The surface that the binder covers is a patch of Bleomycin resistance protein from Bacteroidota, where one face of a helix meets a strand edge and two neighbouring loops. Structure-based predictions supply every structure and binding effect described here; none has been measured. The binder is an antibody Fv, a heavy and a light variable domain, and residues are numbered sequentially along each chain.

Target sequence: MLTAVNPKLPMRKAAITKRYYIEQLGFSLLSDYGKYLIFGKDEVEIHFFEFKDLDPHENYGQVYLRTDDIDGLYQSFLSSGVAIHPSAPLQTKPWGQREFSLLDPDYNLLTFGQAVV

Starting binder, heavy then light: VH: DVQLQESGPSLVKPSQTLSLTCSVTGDSISSGRWSWIRKFPGNRLEYMGYVSDDDETGYNPSLKSRISITRDTSKNQYYLDLNSVTTEDTATYYCANNNQEYWGQGTLVTVSA VL: DIVLTQSPATLSVTPGNSVSLSCRASQSVLSLIHWYQQKSHESPRLLIKYSNERESGIPSRFRGRGRGTRFRLSINSVETEDFGMYFCQQVLEDLYTFGGGTKLEIK

Predicted starting complex, target first:
């Protein structure tokens, strides 16, 4: 029986990822193995592996994060100075999800969503 | 439980190379960051450097090219070599795991003629 | 290079009283500060990680706080076994750095 899944995303420099995820997105650093980081926020865990030579424009790293309060999360991110992806502002989509997206420093795409009741 | 233990000479002559071994049990050194730290007379701690995955290293700039940290994952040991020592390198040397949760007991190395 | 400045260098206290130790960073280290205790003839012992997370087995009288550039370690009702050296360490950058230490001694 599978019990969980955790995204593994590339990062070019651990200190940059630490600053962004902790300071801007409000994650906590759970483990630091040097070339591998584990961040947590609420019940979500995201892992990062070092890829110094990553070309951000060729990065297909993506995650979809579900939330029970997307409007609150969105406002919290705006208050922290988070840049929202200009093509993915907070909107209700035809498929019944209220969503927004952002790019992290390595151009990983994070999409946040909440089902419209 | 993770245990680390330093071993090597307690006395080294100036201009020689100081060589220490850290033996690790209870965890594998094949992943993560494994560190050397020293404490000088006068209670100052200095982070010397580390060896990590793929034998990648990071060294304190104050030690420049004098320092080398290597590992042997088959023996679960990692090593410190400090070249061209002077009396100012007299210190207690510690090895420590990732996040410095566990430290060796330390070994005093005196550099004296 | 991130420099950590600890103050005071020495702090004298009567057991039962409370103390607060300071650590200041030359630039923001977020919440990525660890605190260590080192007693005579012992190895450093990790007390607090990430500014405020007590390690397993550390008494609740030890409390860490702070973010950015200013951090404190509080010890409520100091006990005789608490005397020794206390160090802060930044763990934001890969080449960690330690503060100069605060010696806690009996008054």
């Amino acid at each position: 029986m599978l019990t969980a899944v955790n995204p593994k995303l590339p990062m070019r420099k651990a200190a940059i990822t630490k600053r962004y995820y902790i300071e801007q997105l409000g994650f906590s650093l759970l483990s630091d193995y040097g070339k591998y980081l584990i961040f947590g926020k609420d019940e979500v865990e995201i892992h990062f592996f070092e890829f110094k030579d990553l070309d951000p424009h060729e990065n297909y790293g993506q995650v979809y994060l579900r939330t029970d309060d997307i409007d609150g999360l969105y406002q919290s991110f705006l208050s922290s100075g988070v840049a929202i992806h200009p093509s993915a502002p907070l909107q209700t989509k035809p498929w019944g999800q209220r969503e927004f997206s952002l790019l992290d420093p390595d151009y990983n795409l994070l999409t946040f969503g909440q089902a419209v009741v | 439980d993770v245990q680390l233990q330093e071993s090597g000479p307690s006395l080294v002559k100036p201009s020689q190379t100081l060589s220490l071994t850290c033996s690790v049990t209870g965890d594998s050194i094949s992943s993560g960051r494994w560190s050397w730290i020293r404490k000088f007379p006068g209670n100052r701690l200095e982070y010397m450097g580390y060896v990590s995955d793929d034998d990648e290293t990071g060294y304190n700039p104050s030690l420049k090219s004098r320092i080398s940290i290597t590992r042997d994952t088959s023996k679960n040991q990692y090593y410190l070599d400090l070249n061209s020592v002077t009396t100012e390198d007299t210190a207690t040397y510690y090895c420590a795991n990732n996040n410095q949760e566990y430290w060796g007991q330390g070994t005093l190395v005196t550099v004296s003629a | 290079d991130i420099v950590l400045t600890q103050s005071p260098a020495t702090l004298s206290v009567t057991p039962g009283n409370s103390v607060s130790l300071s650590c200041r960073a030359s630039q923001s280290v977020l919440s990525l500060i660890h605190w260590y205790q080192q007693k005579s003839h012992e190895s450093p012992r990790l007390l607090i990680k990430y500014s405020n997370e007590r390690e397993s087995g550390i008494p609740s009288r030890f409390r860490g706080r702070g973010r950015g550039t200013r951090f404190r370690l509080s010890i409520n009702s100091v006990e005789t076994e608490d005397f020794g050296m206390y160090f802060c360490q930044q763990v934001l950058e890969d080449l960690y750095t330690f503060g100069g230490g605060t010696k806690l001694e009996i008054k």

The patch is strongly charged but not uniform. The target's helix offers Ala14, Ala15, Lys18, Arg19, Ile22 and Glu23; its strands add Leu29, Asp32 and Glu50; its loops add Tyr33, Gly34, Lys35 and Lys52. In the starting model the light chain lies over the helix: Leu30 and Leu32 pack around target Ile22, the backbones of Val91 and Leu92 hydrogen-bond to Lys18, and Glu93 forms a salt bridge with Arg19. The heavy chain faces the loops, where the acids Asp54 and Glu56 pair with target lysines and Asn98 reaches the backbone of Asp32. This design is the first baseline.

## Variant 1: heavy Arg33Ala + light Tyr50Trp

Position 33 lies in CDR-H1 and position 50 in CDR-L2. Adding heavy Arg33Ala + light Tyr50Trp to the binder should make binding much weaker, so the baseline stands. In the baseline, heavy Arg33 only grazes target Gly34, while light Tyr50 packs against Leu29. The variant has no reliably predicted placement, so its contacts cannot be read. Alanine removes a long, charged side chain and tryptophan enlarges an aromatic one, but the pair does not show which change matters.

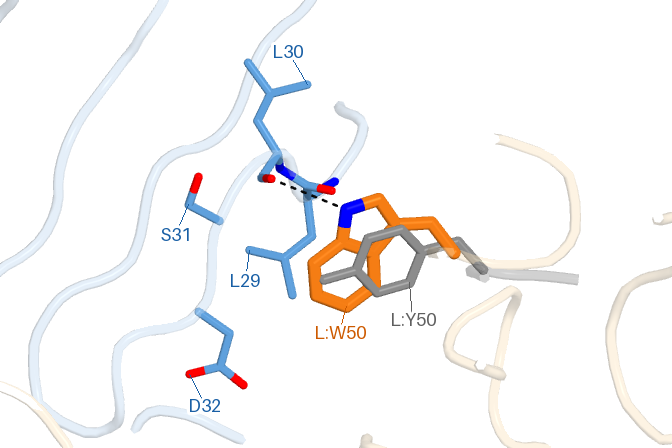
Light Tyr50Trp beside target residues Leu29, Leu30, Ser31 and Asp32, with the old side chain in gray, the new one in orange and the target's residues in blue. Each close-up shows one of several predicted models, with close polar atoms joined by dashes; the text follows the consensus of the predictions, so the two can differ.

## Variant 2: heavy Gly32Asp + heavy Glu56Asp

These mutations fall in CDR-H1 and CDR-H2. With heavy Gly32Asp + heavy Glu56Asp in place, the binder plausibly binds the target better, and both mutations enter the baseline. Residue 32 stays at the margin of target Tyr33 before and after. Asp56 keeps everything Glu56 had: packing on Lys35, salt bridges with Lys35 and Lys52, and an uncomfortable nearness to the like-charged Glu50. Light Leu92 also comes to pack on Ala15. The shorter acid evidently still suits the two lysines, but the gain cannot be divided between the mutations.

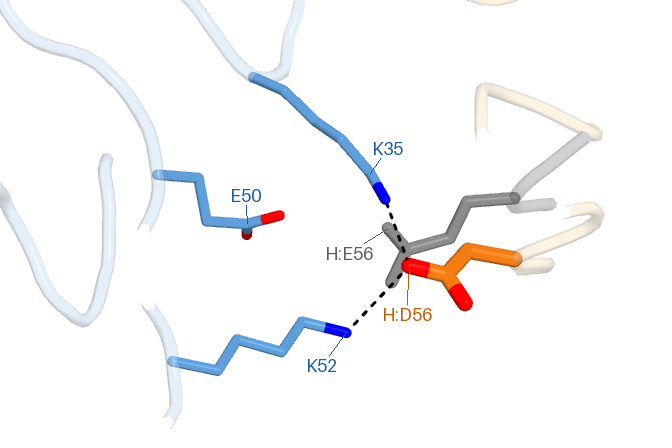
Heavy Glu56Asp beside target residues Lys35, Glu50 and Lys52.

## Variant 3: heavy Asp56Ile

The same CDR-H2 position now receives a greasy, branched side chain. The heavy Asp56Ile variant's affinity probably sinks far below the baseline, which is retained. Asp56 had packed on target Lys35 and bridged both Lys35 and Lys52; with isoleucine the model finds no dependable placement at all. The likely reason is charge: isoleucine cannot pair with either lysine, and escaping the nearby Glu50 does not appear to compensate.

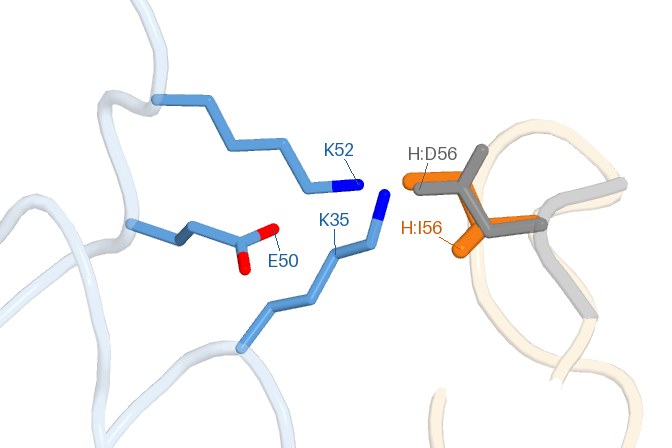
Heavy Asp56Ile, laid onto the earlier design's pose, beside target residues Lys35, Glu50 and Lys52.

## Variant 4: heavy Arg33Tyr

This CDR-H1 mutation replaces a flexible, positively charged side chain with an aromatic ring. With heavy Arg33Tyr, the binder is expected to bind far less tightly, and the baseline is unchanged. There, Arg33 packs on target Gly34; the variant's placement is too uncertain to show what Tyr33 would touch. Loss of the positive charge may be responsible, although no listed contact reveals what that charge does.

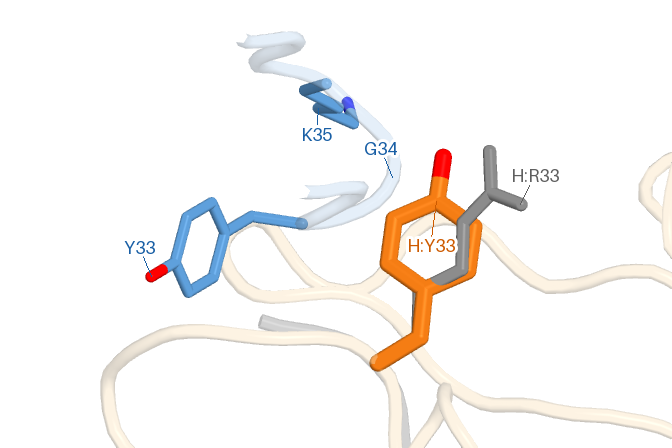
Heavy Arg33Tyr beside target residues Tyr33, Gly34 and Lys35.

## Variant 5: light Val91Glu

Position 91 sits in CDR-L3, over the start of the target's strand and the nearby helix. What light Val91Glu produces, where the target is concerned, is predicted to be much weaker binding, and the baseline stands. Val91 contributes a hydrogen bond from its backbone to target Lys18, which a change of side chain need not remove. Yet the variant yields no trustworthy placement. A plausible reading is that this position has little room for a side chain larger than valine, even an acidic one near a lysine.

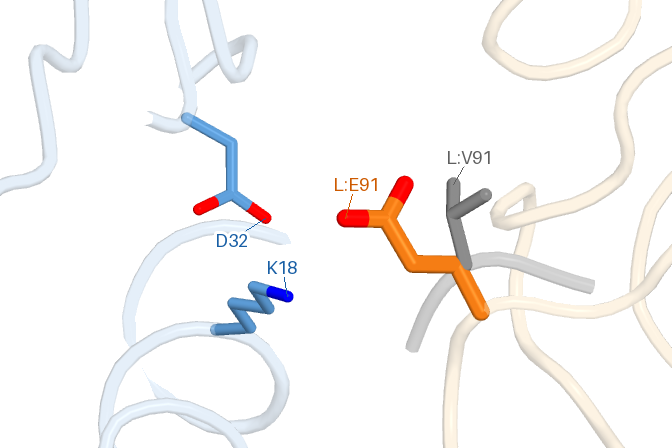
Light Val91Glu, laid onto the earlier design's pose, beside target residues Lys18 and Asp32.

## Variant 6: light Leu32Tyr

Position 32 of the light chain belongs to CDR-L1. Adding light Leu32Tyr to the binder should make binding no different, to within the prediction's resolution, and the baseline is kept. Leu32 packs on target Lys18 and Ile22; Tyr32 keeps Lys18, gives up Ile22 and hydrogen-bonds to Asp32. The whole binder shifts. Light Gln27, Ser28 and Leu30 gain contacts with Arg19, Glu23 and Lys18 respectively, while heavy Arg33 loses Gly34 and heavy Asp53 and Asp56 lose a backbone hydrogen bond and packing at Lys35. Gains on the helix seem to offset losses at the loops.

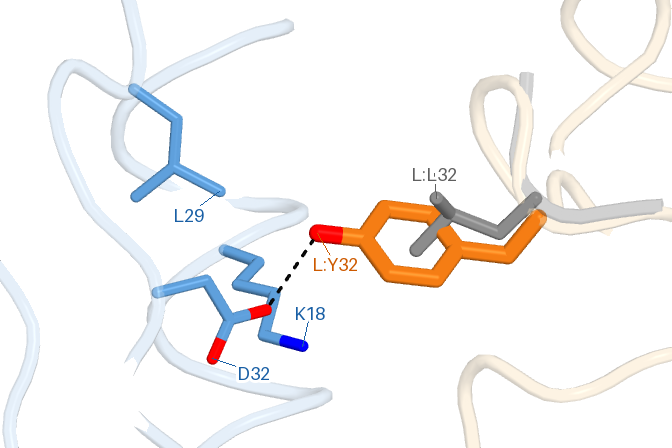
Light Leu32Tyr, with the old binder laid onto the new pose, beside target residues Lys18, Leu29 and Asp32.

## Variant 7: light Leu32Ser

The same CDR-L1 position is now given a small polar side chain. With light Leu32Ser in place, the binder plausibly binds the target far worse, so Leu32 remains in the baseline. Its packing on target Lys18 and Ile22 has no visible replacement, because the variant cannot be placed with confidence. Serine is probably too small to cover this part of the helix.

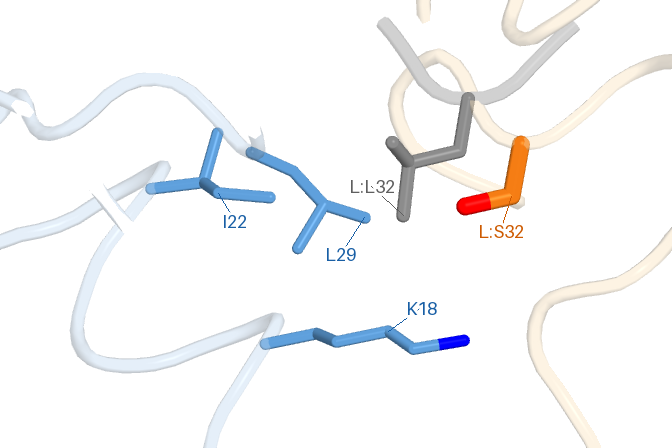
Light Leu32Ser beside target residues Lys18, Ile22 and Leu29.

## Variant 8: heavy Ser52Gln

Position 52 lies in CDR-H2, near the target's lysine-bearing loop. The heavy Ser52Gln variant's affinity probably rises above the baseline, and Gln52 is carried forward. Ser52 merely skirts target Lys35, whereas Gln52 packs on it. Heavy Asp32 also settles against Tyr33, while light Ser28 loses a backbone hydrogen bond to Arg19 and light Leu92 loses its packing on Ala15. The longer polar side chain most likely helps by covering Lys35.

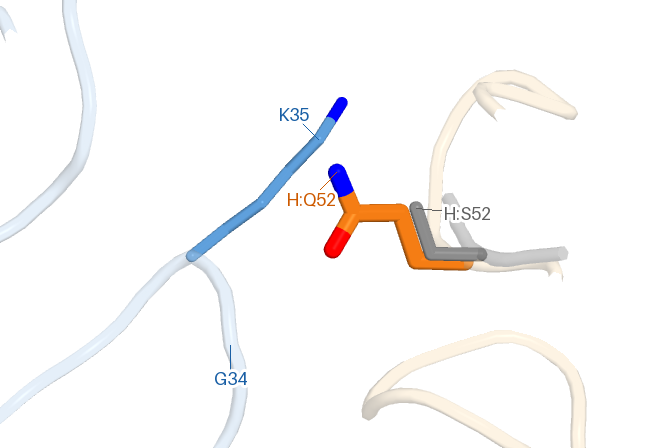
Heavy Ser52Gln beside target residues Gly34 and Lys35.

## Variant 9: heavy Asn99Ser

This mutation shortens a polar side chain in CDR-H3. With heavy Asn99Ser, the binder is expected to bind more tightly, and Ser99 joins the baseline. The contacts do not account for this: Asn99 is only marginally near target Asp32, Ser99 has no lasting contact with the target, and heavy Asp32 loses its packing on Tyr33.

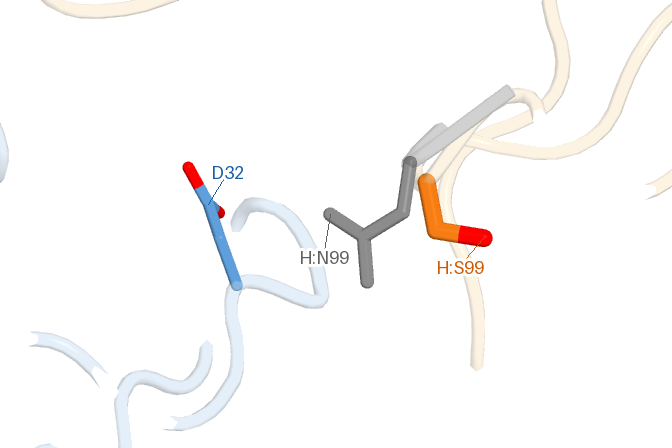
Heavy Asn99Ser beside target residue Asp32.

## Variant 10: heavy Gln52Ser

Here CDR-H2 position 52 returns to its original serine, with Ser99 still present. What heavy Gln52Ser produces, where the target is concerned, is weaker binding by prediction, and Gln52 stays. The packing on target Lys35 shrinks to a marginal contact. This mirrors the effect of introducing glutamine, and again suggests that the reach of the side chain matters here.

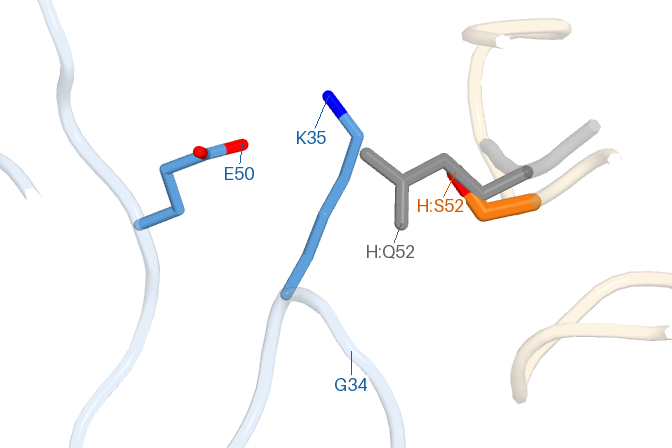
Heavy Gln52Ser beside target residues Gly34, Lys35 and Glu50.

## Variant 11: light Val91Trp

CDR-L3 position 91 now receives a large aromatic side chain. Adding light Val91Trp to the binder should make binding weaker, so valine is retained. Trp91 preserves the backbone hydrogen bond to target Lys18 and even packs on Asp32. However, heavy Asn98 loses a hydrogen bond to Asp32 and packs on Tyr33 instead. The bulk of tryptophan probably disturbs its surroundings more than its added packing repays.

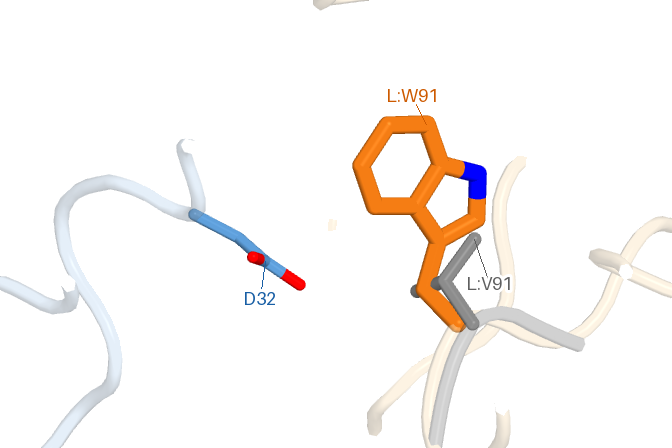
Light Val91Trp beside target residue Asp32.

## Variant 12: light Leu30Val

This CDR-L1 mutation trims one hydrophobic side chain to a smaller one. With light Leu30Val in place, the binder plausibly binds the target better, and Val30 enters the baseline. Leucine and valine pack on the same three target residues, Arg19, Ile22 and Glu23. The recorded difference is a backbone hydrogen bond from light Ser28 to Arg19. Perhaps the smaller side chain fits the helix more easily while remaining hydrophobic.

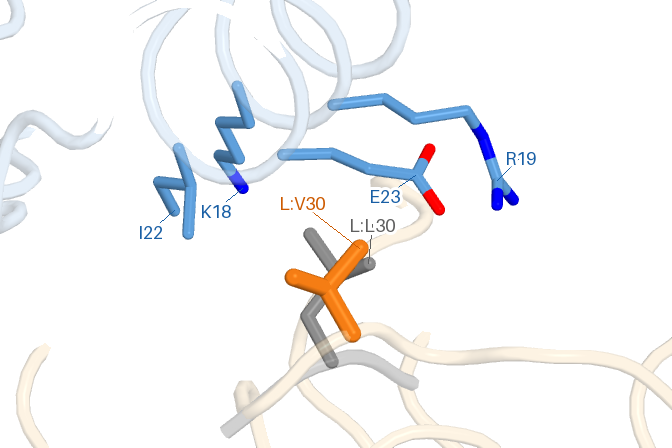
Light Leu30Val beside target residues Lys18, Arg19, Ile22 and Glu23.

## Variant 13: heavy Gln52Ser + heavy Asp53Val

Two neighbouring CDR-H2 positions change together. The heavy Gln52Ser + heavy Asp53Val variant's affinity probably sinks below the baseline, which stands. Ser52 again barely meets target Lys35. Asp53 had hydrogen-bonded to Lys35 through its backbone; Val53 packs on that lysine instead, and heavy Asn98 loses a hydrogen bond to Asp32. Since Gln52Ser alone is already predicted to weaken an earlier baseline, it may explain much of the drop, but the share due to Asp53Val is unknown.

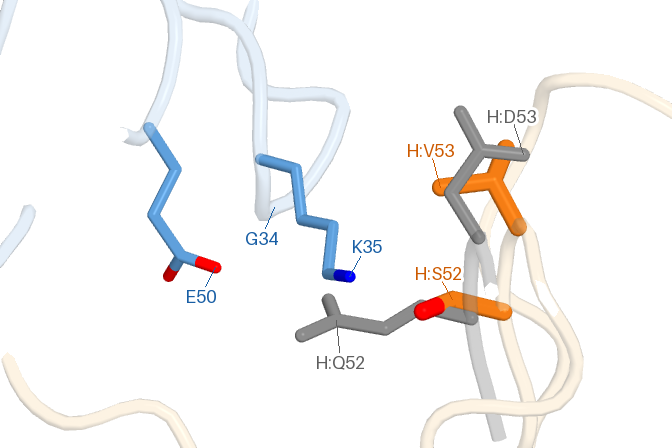
Heavy Gln52Ser and heavy Asp53Val beside target residues Gly34, Lys35 and Glu50.

## Variant 14: heavy Asn98Ser + light Leu92Val

These mutations shorten one side chain in CDR-H3 and another in CDR-L3. With heavy Asn98Ser + light Leu92Val, the binder is expected to bind less tightly, and neither is adopted. Asn98 makes two hydrogen bonds to target Asp32, one of them to its backbone; Ser98 keeps only that one. Val92 retains the backbone hydrogen bond to Lys18 but trades packing on Ala15 and Lys18 for packing on Arg19. A salt bridge regained by light Glu93 with Arg19 does not rescue the pair, and the two effects cannot be separated.

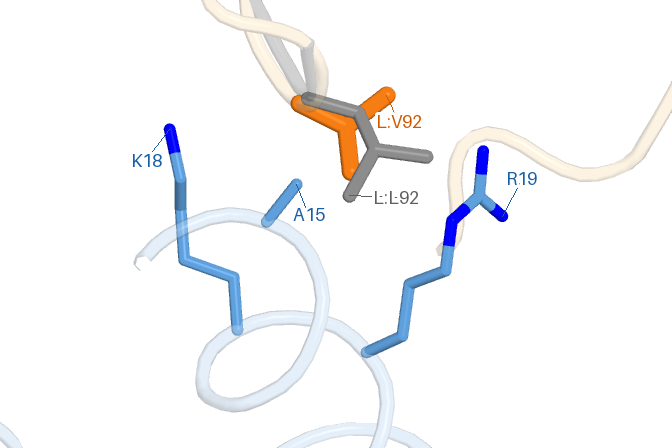
Light Leu92Val beside target residues Ala15, Lys18 and Arg19.

## Variant 15: heavy Arg33Gln

This CDR-H1 mutation keeps a fairly long polar side chain but removes its charge. What heavy Arg33Gln produces, where the target is concerned, is much weaker predicted binding, and Arg33 remains. Gln33 still packs on target Gly34, just as arginine does, so that contact cannot explain the loss. The missing positive charge is a possible cause, though its partner is not evident.

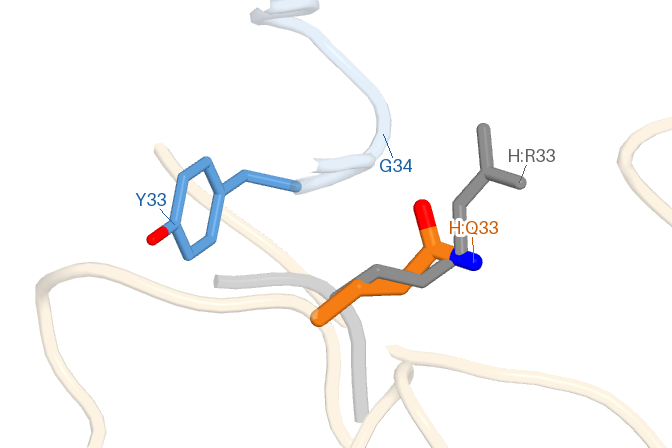
Heavy Arg33Gln beside target residues Tyr33 and Gly34.

## The final design

The last baseline is the overall best. It carries heavy Gly32Asp, Ser52Gln, Glu56Asp and Asn99Ser, together with light Leu30Val, and is predicted to bind far better than the starting design.

Final binder, heavy then light: VH: DVQLQESGPSLVKPSQTLSLTCSVTGDSISSDRWSWIRKFPGNRLEYMGYVQDDDDTGYNPSLKSRISITRDTSKNQYYLDLNSVTTEDTATYYCANNSQEYWGQGTLVTVSA VL: DIVLTQSPATLSVTPGNSVSLSCRASQSVVSLIHWYQQKSHESPRLLIKYSNERESGIPSRFRGRGRGTRFRLSINSVETEDFGMYFCQQVLEDLYTFGGGTKLEIK

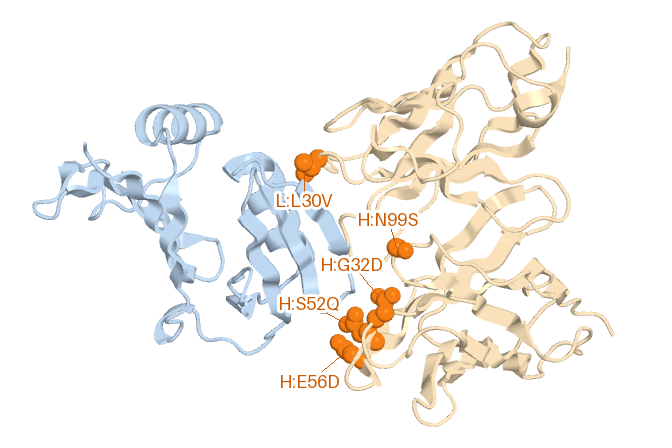
The whole final complex, with the target in pale blue, the binder in pale orange and the side chains that differ from the start as orange spheres.

## What this surface asks of a binder

The predictions favor a heavy chain that answers the target's loop lysines with an acid and a long polar neighbour. At position 56, aspartate or glutamate can bridge Lys35 and Lys52, while isoleucine is strongly disfavored. At position 52, glutamine is preferred to serine, apparently because it covers Lys35. Arginine at position 33 should be kept: alanine (tested only alongside light Tyr50Trp), tyrosine and glutamine all accompany large predicted losses, for reasons the contacts leave open.

Over the helix, the light chain needs modest hydrophobic side chains. Valine at position 30 is favored over leucine against Arg19, Ile22 and Glu23. Position 32 accepts leucine or tyrosine, but not serine, which is probably too small. At position 91, valine is preferable to either glutamate or tryptophan, so added size is best avoided there.

Other lessons are less certain. Asn98 of the heavy chain and Leu92 of the light chain look worth keeping for their contacts with Asp32 and with Ala15 and Lys18, but they were changed only together. The separate value of heavy Asp32, heavy Asp53 and light Tyr50 is likewise unresolved. Serine at heavy position 99 is favored without a contact to explain it, a reminder that the contacts alone do not account for every predicted gain.